Side-chain requirements for a minibinder to an LprI-like domain

A surface that mixes exposed hydrocarbon with charged groups poses a double problem: a binder must cover the nonpolar side chains while leaving the polar ones either hydrated or paired. The site considered here, formed by helices, loops and a short stretch of strand, is of this kind. It belongs to a lysozyme inhibitor LprI-like N-terminal domain-containing protein from Chromobacteriaceae, and its partner is an 82-residue minibinder. All structures and binding outcomes here are computed predictions, not measurements.

Target sequence: MMEKIWMAAAAACLSLAAVPAQSAGFNCAYAKLKVEKMICADAELSALDSELAKRFAAIQDETKGIDGDTGKRLDPYGKEQVRWLKEVRNKCEDALCVRDAYKKRLKYFGKLEKDLGL

Starting binder sequence: MKVTITFTNSNIKFEFEDVTESELQVTPNPDGTATLSLPDIDEDILEFYSLDGNETVKVEPKDGTLIVEVGDVIYKIEIEED

Here is the predicted structure of the unmutated complex.
Amino acid sequence: MMEKIWMAAAAACLSLAAVPAQSAGFNCAYAKLKVEKMICADAELSALDSELAKRFAAIQDETKGIDGDTGKRLDPYGKEQVRWLKEVRNKCEDALCVRDAYKKRLKYFGKLEKDLGL
Amino acid sequence: MKVTITFTNSNIKFEFEDVTESELQVTPNPDGTATLSLPDIDEDILEFYSLDGNETVKVEPKDGTLIVEVGDVIYKIEIEED
């Protein structure tokens, strides 16, 4: 919306990269996996990760709860997210795979957000 | 109390409201570590992070935040009294 127009006035300070805080959705000093290092080394991947983390947090907050029968804390999209990390993202061997995985998940989040009224 | 656990390598947050002292226990050990009992967390999530719900941790309190290290994985545990 109108944010990026007044961001141009700060271009003298932040002109080199689209996102200066490289640590997208996690602290890159602690990247261990090859896929995590690839994300930290690529500004587009870092931006996608930061976007996905923010949108995931909103979906998670809307959908977590307490099972009325057992009293257990439930987090179905937290479970889905760690499964996606394990079975999809962390299986990628190159940056193109990671980008495709993130874009597909963001598209899925867009549909899920609409269904949840977000 | 409200407990927020953040896994630093993936920035996934798990927020637990109305946590009791019996659900979250931090017991100091002689070697400067502590034993941390975590709230009820889904077993699939624990398995992904190689946790079993009772962890030996290094503890760094900071402004009501408890920074926790488990092996090579860094967790940020925030405890808010409400």

In the starting model, the binder's second strand runs along the target, placing Ile12 against the target's Phe56, Gln81 and Leu85, with binder loops making further contacts. Each variant is built on the running best, initially this design, and compared with it.

The first variant combines two loop replacements, Thr8→Leu and Asp40→Gly. Binder Thr8 rests on target Tyr30 and shares a backbone hydrogen bond with target Asn27, while Asp40 only grazes the target's Lys72 and Arg73. The pair appears beneficial to predicted binding and is carried forward. Leu8 retains the tyrosine contact without the hydrogen bond, and Gly40 has no lasting partner. Elsewhere, binder Phe7 and Phe14 reach target Val82, and binder Asn9 hydrogen-bonds to target Glu36. Leucine may suit the aromatic ring better, but the contributions of the two replacements cannot be separated.

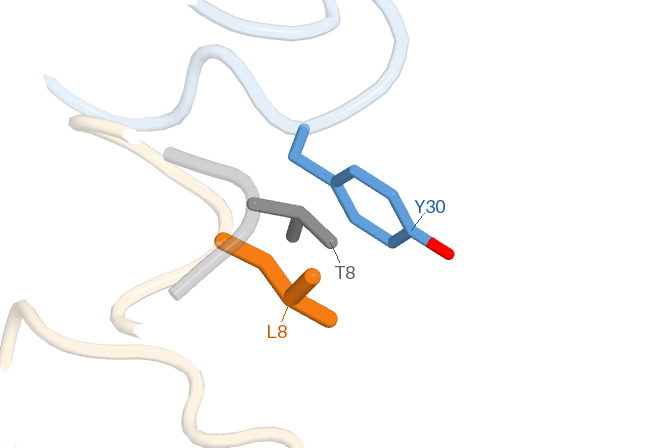
Thr8→Leu beside target Tyr30, with the old side chain in gray, the new one in orange and the target residue in blue. Only one of the repeated predictions is pictured each time, with dashes for its possible hydrogen bonds; the text counts only contacts that most of the models share.

Tyr49→Asp alters a binder loop residue that leans on target Val82. Carrying this replacement, the modelled complex appears more stable than the running best, which it succeeds. Asp49 makes no persistent contact with the target, so the contacts do not explain the gain.

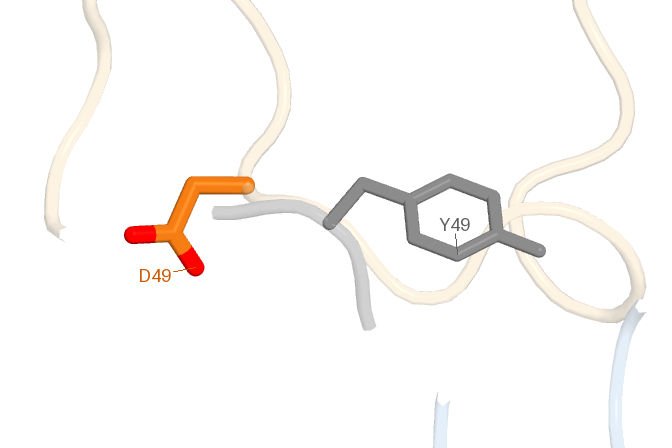
Tyr49→Asp, with the old binder laid onto the new pose and no target residue near enough to draw.

Leu8→Pro changes the binder loop residue lying against target Tyr30. For this variant, we would expect binding to be weaker than the running best's. Proline still meets the tyrosine, but binder Asn11 leaves the target's Gly25 and Phe26 for its Asp49 and Ala53, and binder Ile12 loses target Phe56. The shorter, constrained residue probably reshapes the loop and displaces the strand that follows.

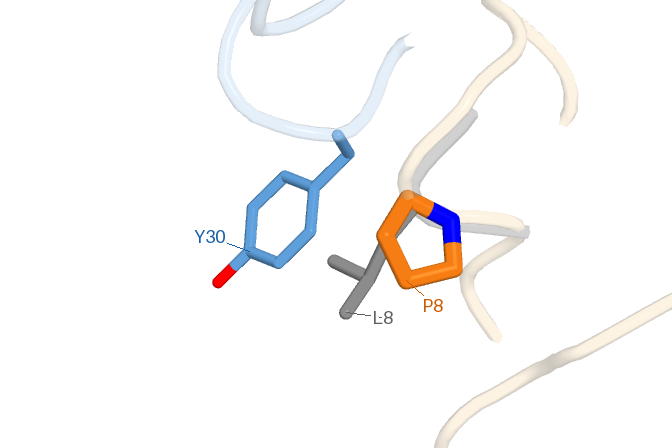
Leu8→Pro beside target Tyr30.

Leu8→Val puts a smaller aliphatic side chain at the same contact with target Tyr30. In essence, it pushes predicted binding downward. Valine also touches the ring, but binder Glu69 parts from target Lys32. Taken with the proline result, this suggests that leucine's reach and backbone freedom matter beyond simple hydrophobicity, and Leu8 stays.

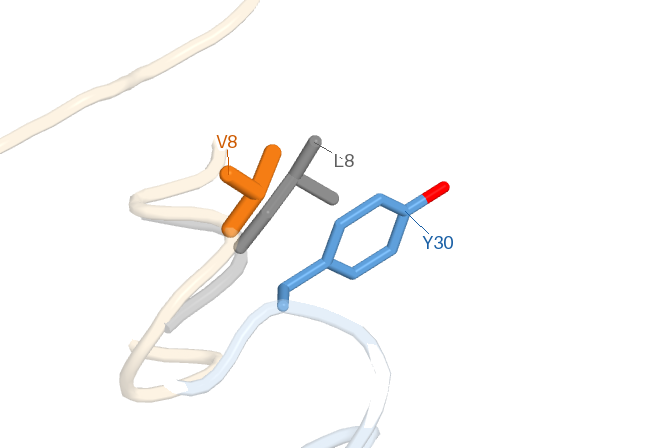
Leu8→Val beside target Tyr30.

Asp72→Leu replaces a binder loop carboxylate that sits against target Leu33. The prediction flags this variant as probably looser than the running best. Leu72 touches the same residue, and the apparently better match of two leucines brings no new partner. The contacts leave the loss unexplained, although aspartate may suit the loop's shape or the charge of nearby target Lys32.

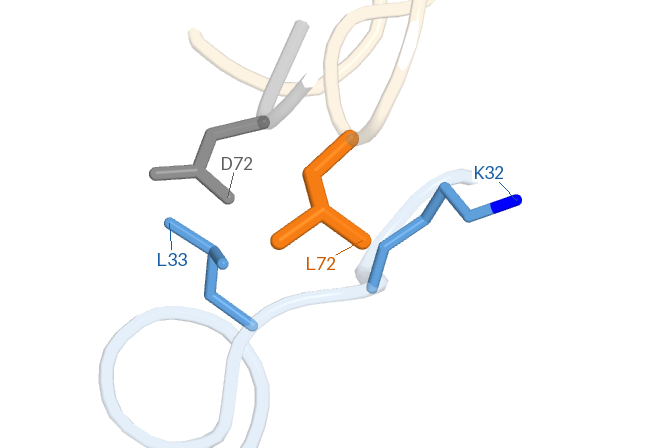
Asp72→Leu with target Lys32 and Leu33.

Asn9→His acts on a binder loop residue that touches the target's Tyr30 and Glu36 and hydrogen-bonds to the latter. The replacement appears detrimental to predicted binding. Histidine preserves the hydrogen bond but gives up the tyrosine, and binder Glu69 loses target Lys32. The ring may be too bulky to serve both of asparagine's partners at once.

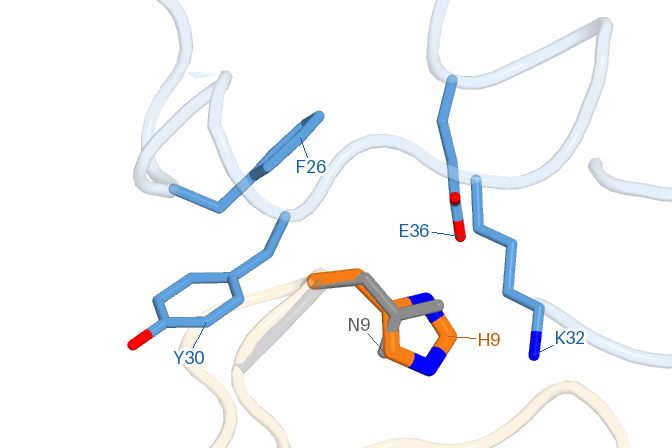
Asn9→His among target Phe26, Tyr30, Lys32 and Glu36.

Asn9→Asp keeps the size of the residue between target Tyr30 and Glu36 while making it acidic. With this replacement, the computed complex appears less stable than the running best. The hydrogen bond and the tyrosine contact disappear, as does binder Glu69's contact with target Lys32, although binder Asp49 gains a salt bridge to target Lys86. The likely cost is the exchange of a hydrogen-bond donor for a charge that repels Glu36.

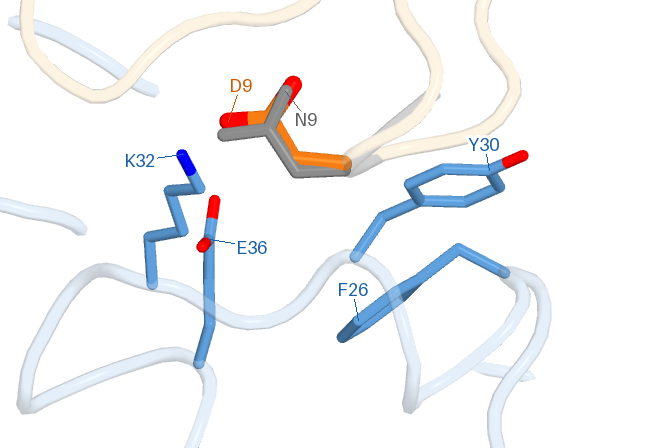
Asn9→Asp among target Phe26, Tyr30, Lys32 and Glu36.

Asp44→Asn neutralizes a binder loop residue that, in the running best, only brushes target Lys79. We would expect this variant to bind on par with the running best. Asn44 lightly touches the target's Arg73 and Lys79, and so marginal a contact probably depends little on charge. Asp44 is retained.

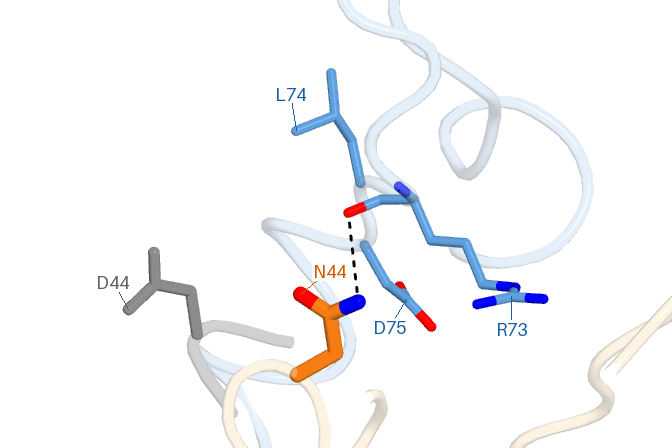
Asp44→Asn near target Arg73, Leu74 and Asp75, with the old binder laid onto the new pose.

Ser10→Ile enlarges a binder loop residue in glancing contact with the target's Gly25, Phe26 and Leu85. Put simply, it drives predicted binding far downward. Ile10 settles against Leu85, binder Asn11 comes to rest on target Gly25 and Ala53, and the salt bridge from binder Glu15 to target Lys64 is lost. A branched side chain may fit here only by shifting the adjoining strand, at a cost greater than its added contact repays.

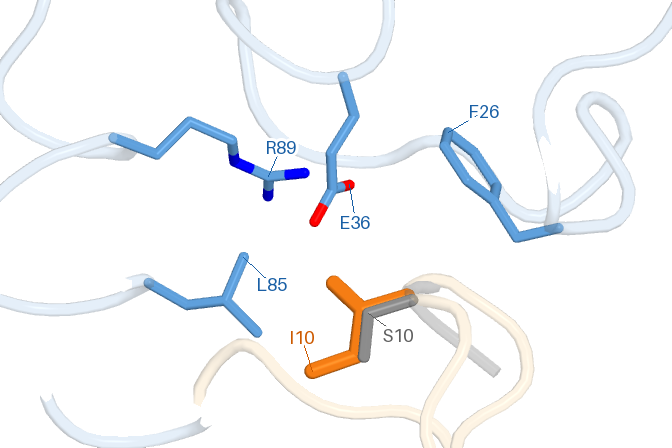
Ser10→Ile with target Phe26, Glu36, Leu85 and Arg89.

Thr35→Ala lies in the binder's fourth strand, where threonine has no regular contact with the target. The variant registers as probably indistinguishable from the running best in predicted binding. Alanine is equally uninvolved, as befits a position outside the interface, and it is not adopted.

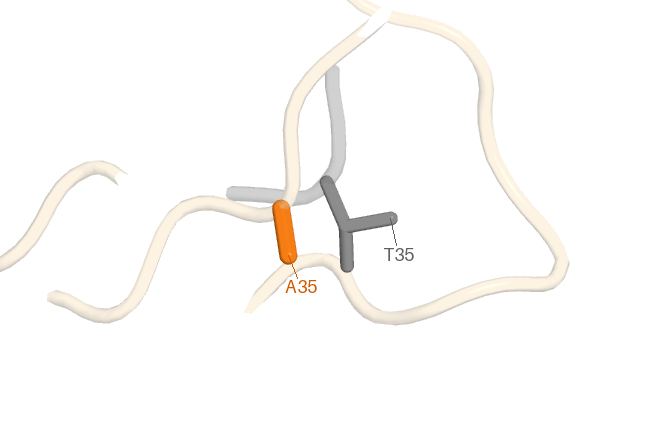
Thr35→Ala, with no target residue near enough to draw.

Phe48→Glu concerns a binder loop residue that originally lies against target Val82, Leu85 and Lys86 but has no stable contact in the running best. The replacement appears beneficial to predicted binding, and the variant becomes the running best. Glu48 finds no steady partner either, but its neighbour Asp49 forms a salt bridge with target Lys86. Exchanging an unengaged aromatic ring for an acid may help the loop approach this lysine.

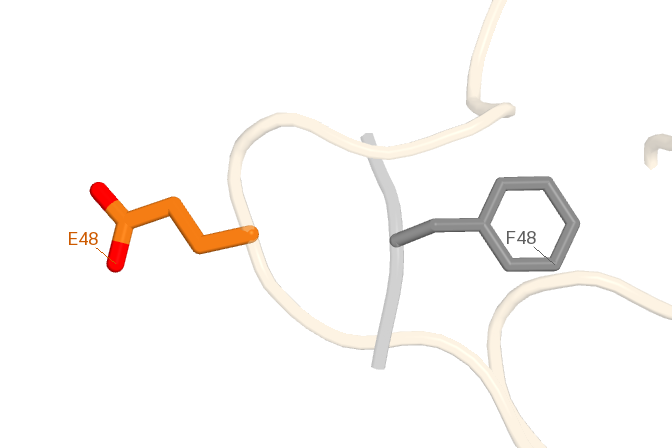
Phe48→Glu, with the old binder laid onto the new pose and no target residue within drawing range.

Asn11→Val and Asp18→Trp are made together. Binder Asn11, in the second strand, hydrogen-bonds to the backbone of target Gly25 and touches target Phe26, while the loop residue Asp18 skims target Arg73. Carrying both, the modelled complex appears far less stable than the running best. Val11 meets target Gly25 and Ala53 without the hydrogen bond, Trp18 reaches target Ile66, and binder Ile12 loses target Phe56. Removal of the anchoring amide is a plausible cause, but the tryptophan may share responsibility.

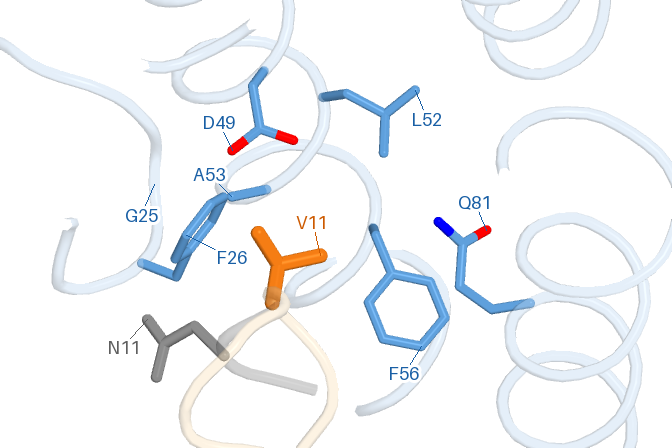
Asn11→Val with target residues including Gly25, Phe26, Ala53 and Phe56.

Glu43→Met removes a charge from a binder loop position with no sustained target contact. Here we would expect binding comparable to the running best's. Methionine likewise stays unengaged, and a new salt bridge from binder Asp44 to target Lys79 brings no evident advantage, perhaps because water competes for both charges. Glu43 remains.

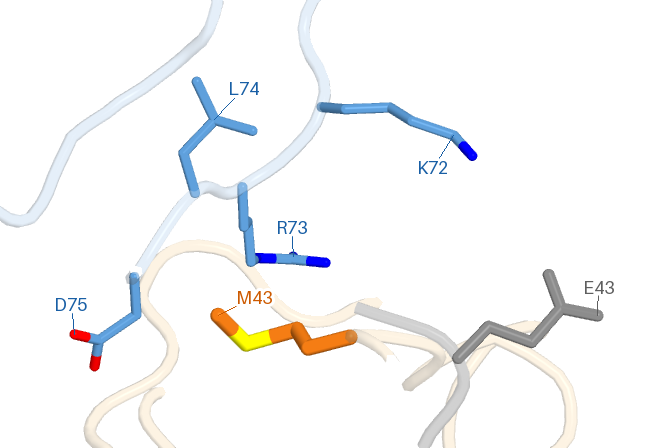
Glu43→Met near target Lys72, Arg73, Leu74 and Asp75.

Asn9→Gln lengthens the binder amide that contacts target Tyr30 and Glu36. The net effect is to push predicted binding downward. Glutamine keeps both contacts and the hydrogen bond, while target Lys32 loses its contact with binder Glu69 and forms a salt bridge with binder Asp72. The extra methylene may alter the spacing, so that suitable chemistry alone is insufficient at this position.

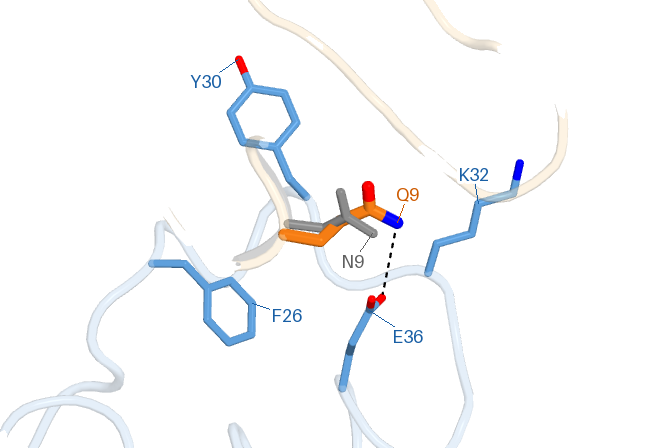
Asn9→Gln among target Phe26, Tyr30, Lys32 and Glu36.

Ile45→Phe introduces a ring at a binder loop position that now rests against target Asp75. Its predicted binding is probably indistinguishable from the running best's. Phe45 spreads across the target's Arg73, Leu74 and Asp75, but wider coverage of this largely polar stretch seems to offer little, and Ile45 is kept.

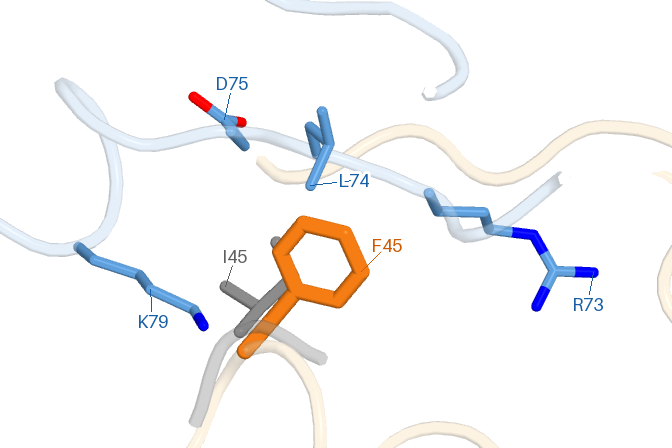
Ile45→Phe with target Arg73, Leu74, Asp75 and Lys79.

Asn9→Leu with Asn11→Tyr replaces the binder amides that hydrogen-bond to target Glu36 and Gly25, respectively. The combination appears severely detrimental to predicted binding. Leu9 still touches target Tyr30 and Glu36, and Tyr11 lies against target Gly25 and Ala53, but both hydrogen bonds are gone. Binder Ile12, Ile45 and Glu69 also lose target Leu85, Asp75 and Lys32, respectively. Unpaired polar groups and added bulk probably unsettle the interface, although neither replacement is tested alone.

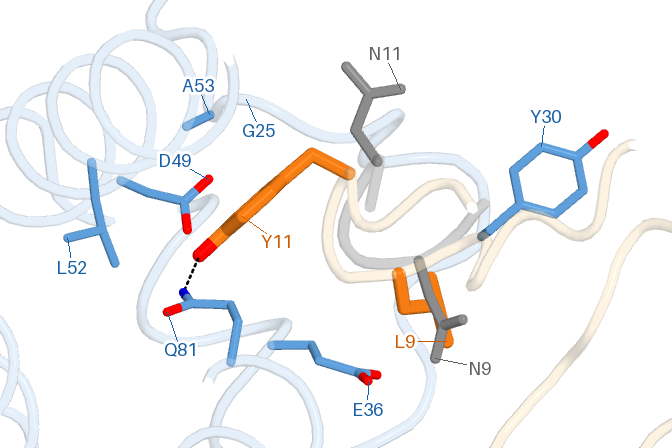
Asn9→Leu and Asn11→Tyr with target residues including Gly25, Tyr30, Glu36 and Ala53.

The best design overall carries Thr8→Leu, Asp40→Gly, Phe48→Glu and Tyr49→Asp. Its predicted binding is far better than the starting design's, and its interface is modelled with confidence.

Final binder sequence: MKVTITFLNSNIKFEFEDVTESELQVTPNPDGTATLSLPGIDEDILEEDSLDGNETVKVEPKDGTLIVEVGDVIYKIEIEED

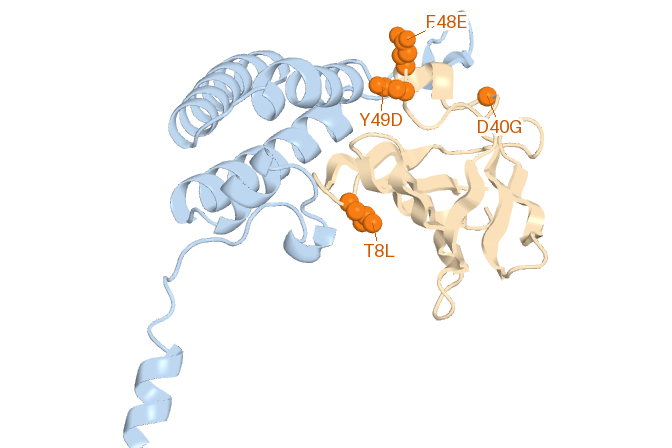
The whole final complex, with the target in pale blue, the binder in pale orange and the side chains that differ from the start as orange spheres.

The predictions favor a binder with a nonpolar centre: Ile12 against the target's Phe56, Gln81, Val82 and Leu85, supported by Phe7 and Phe14 on that same valine. These roles rest on modelled contacts alone, as do the salt bridges from binder Glu15, Glu23, Glu47 and Glu69 to target Lys64, Arg73, Arg83 and Lys32, respectively. The clearest tested preferences lie at binder positions 8 to 11: leucine against target Tyr30, a short amide donating to target Glu36, a small serine at 10 and, on the evidence of paired replacements, asparagine bonded to the backbone of target Gly25.

Acidic side chains are favored over aromatic ones at binder positions 48 and 49, the latter pairing with target Lys86, and aspartate is favored over leucine at 72. The predictions argue against proline or valine at 8, negative charge or extra length at 9, and hydrophobic bulk at 10 and probably 11. They are indifferent to the replacements tried at 35, 43, 44 and 45, even where these add contact with the target.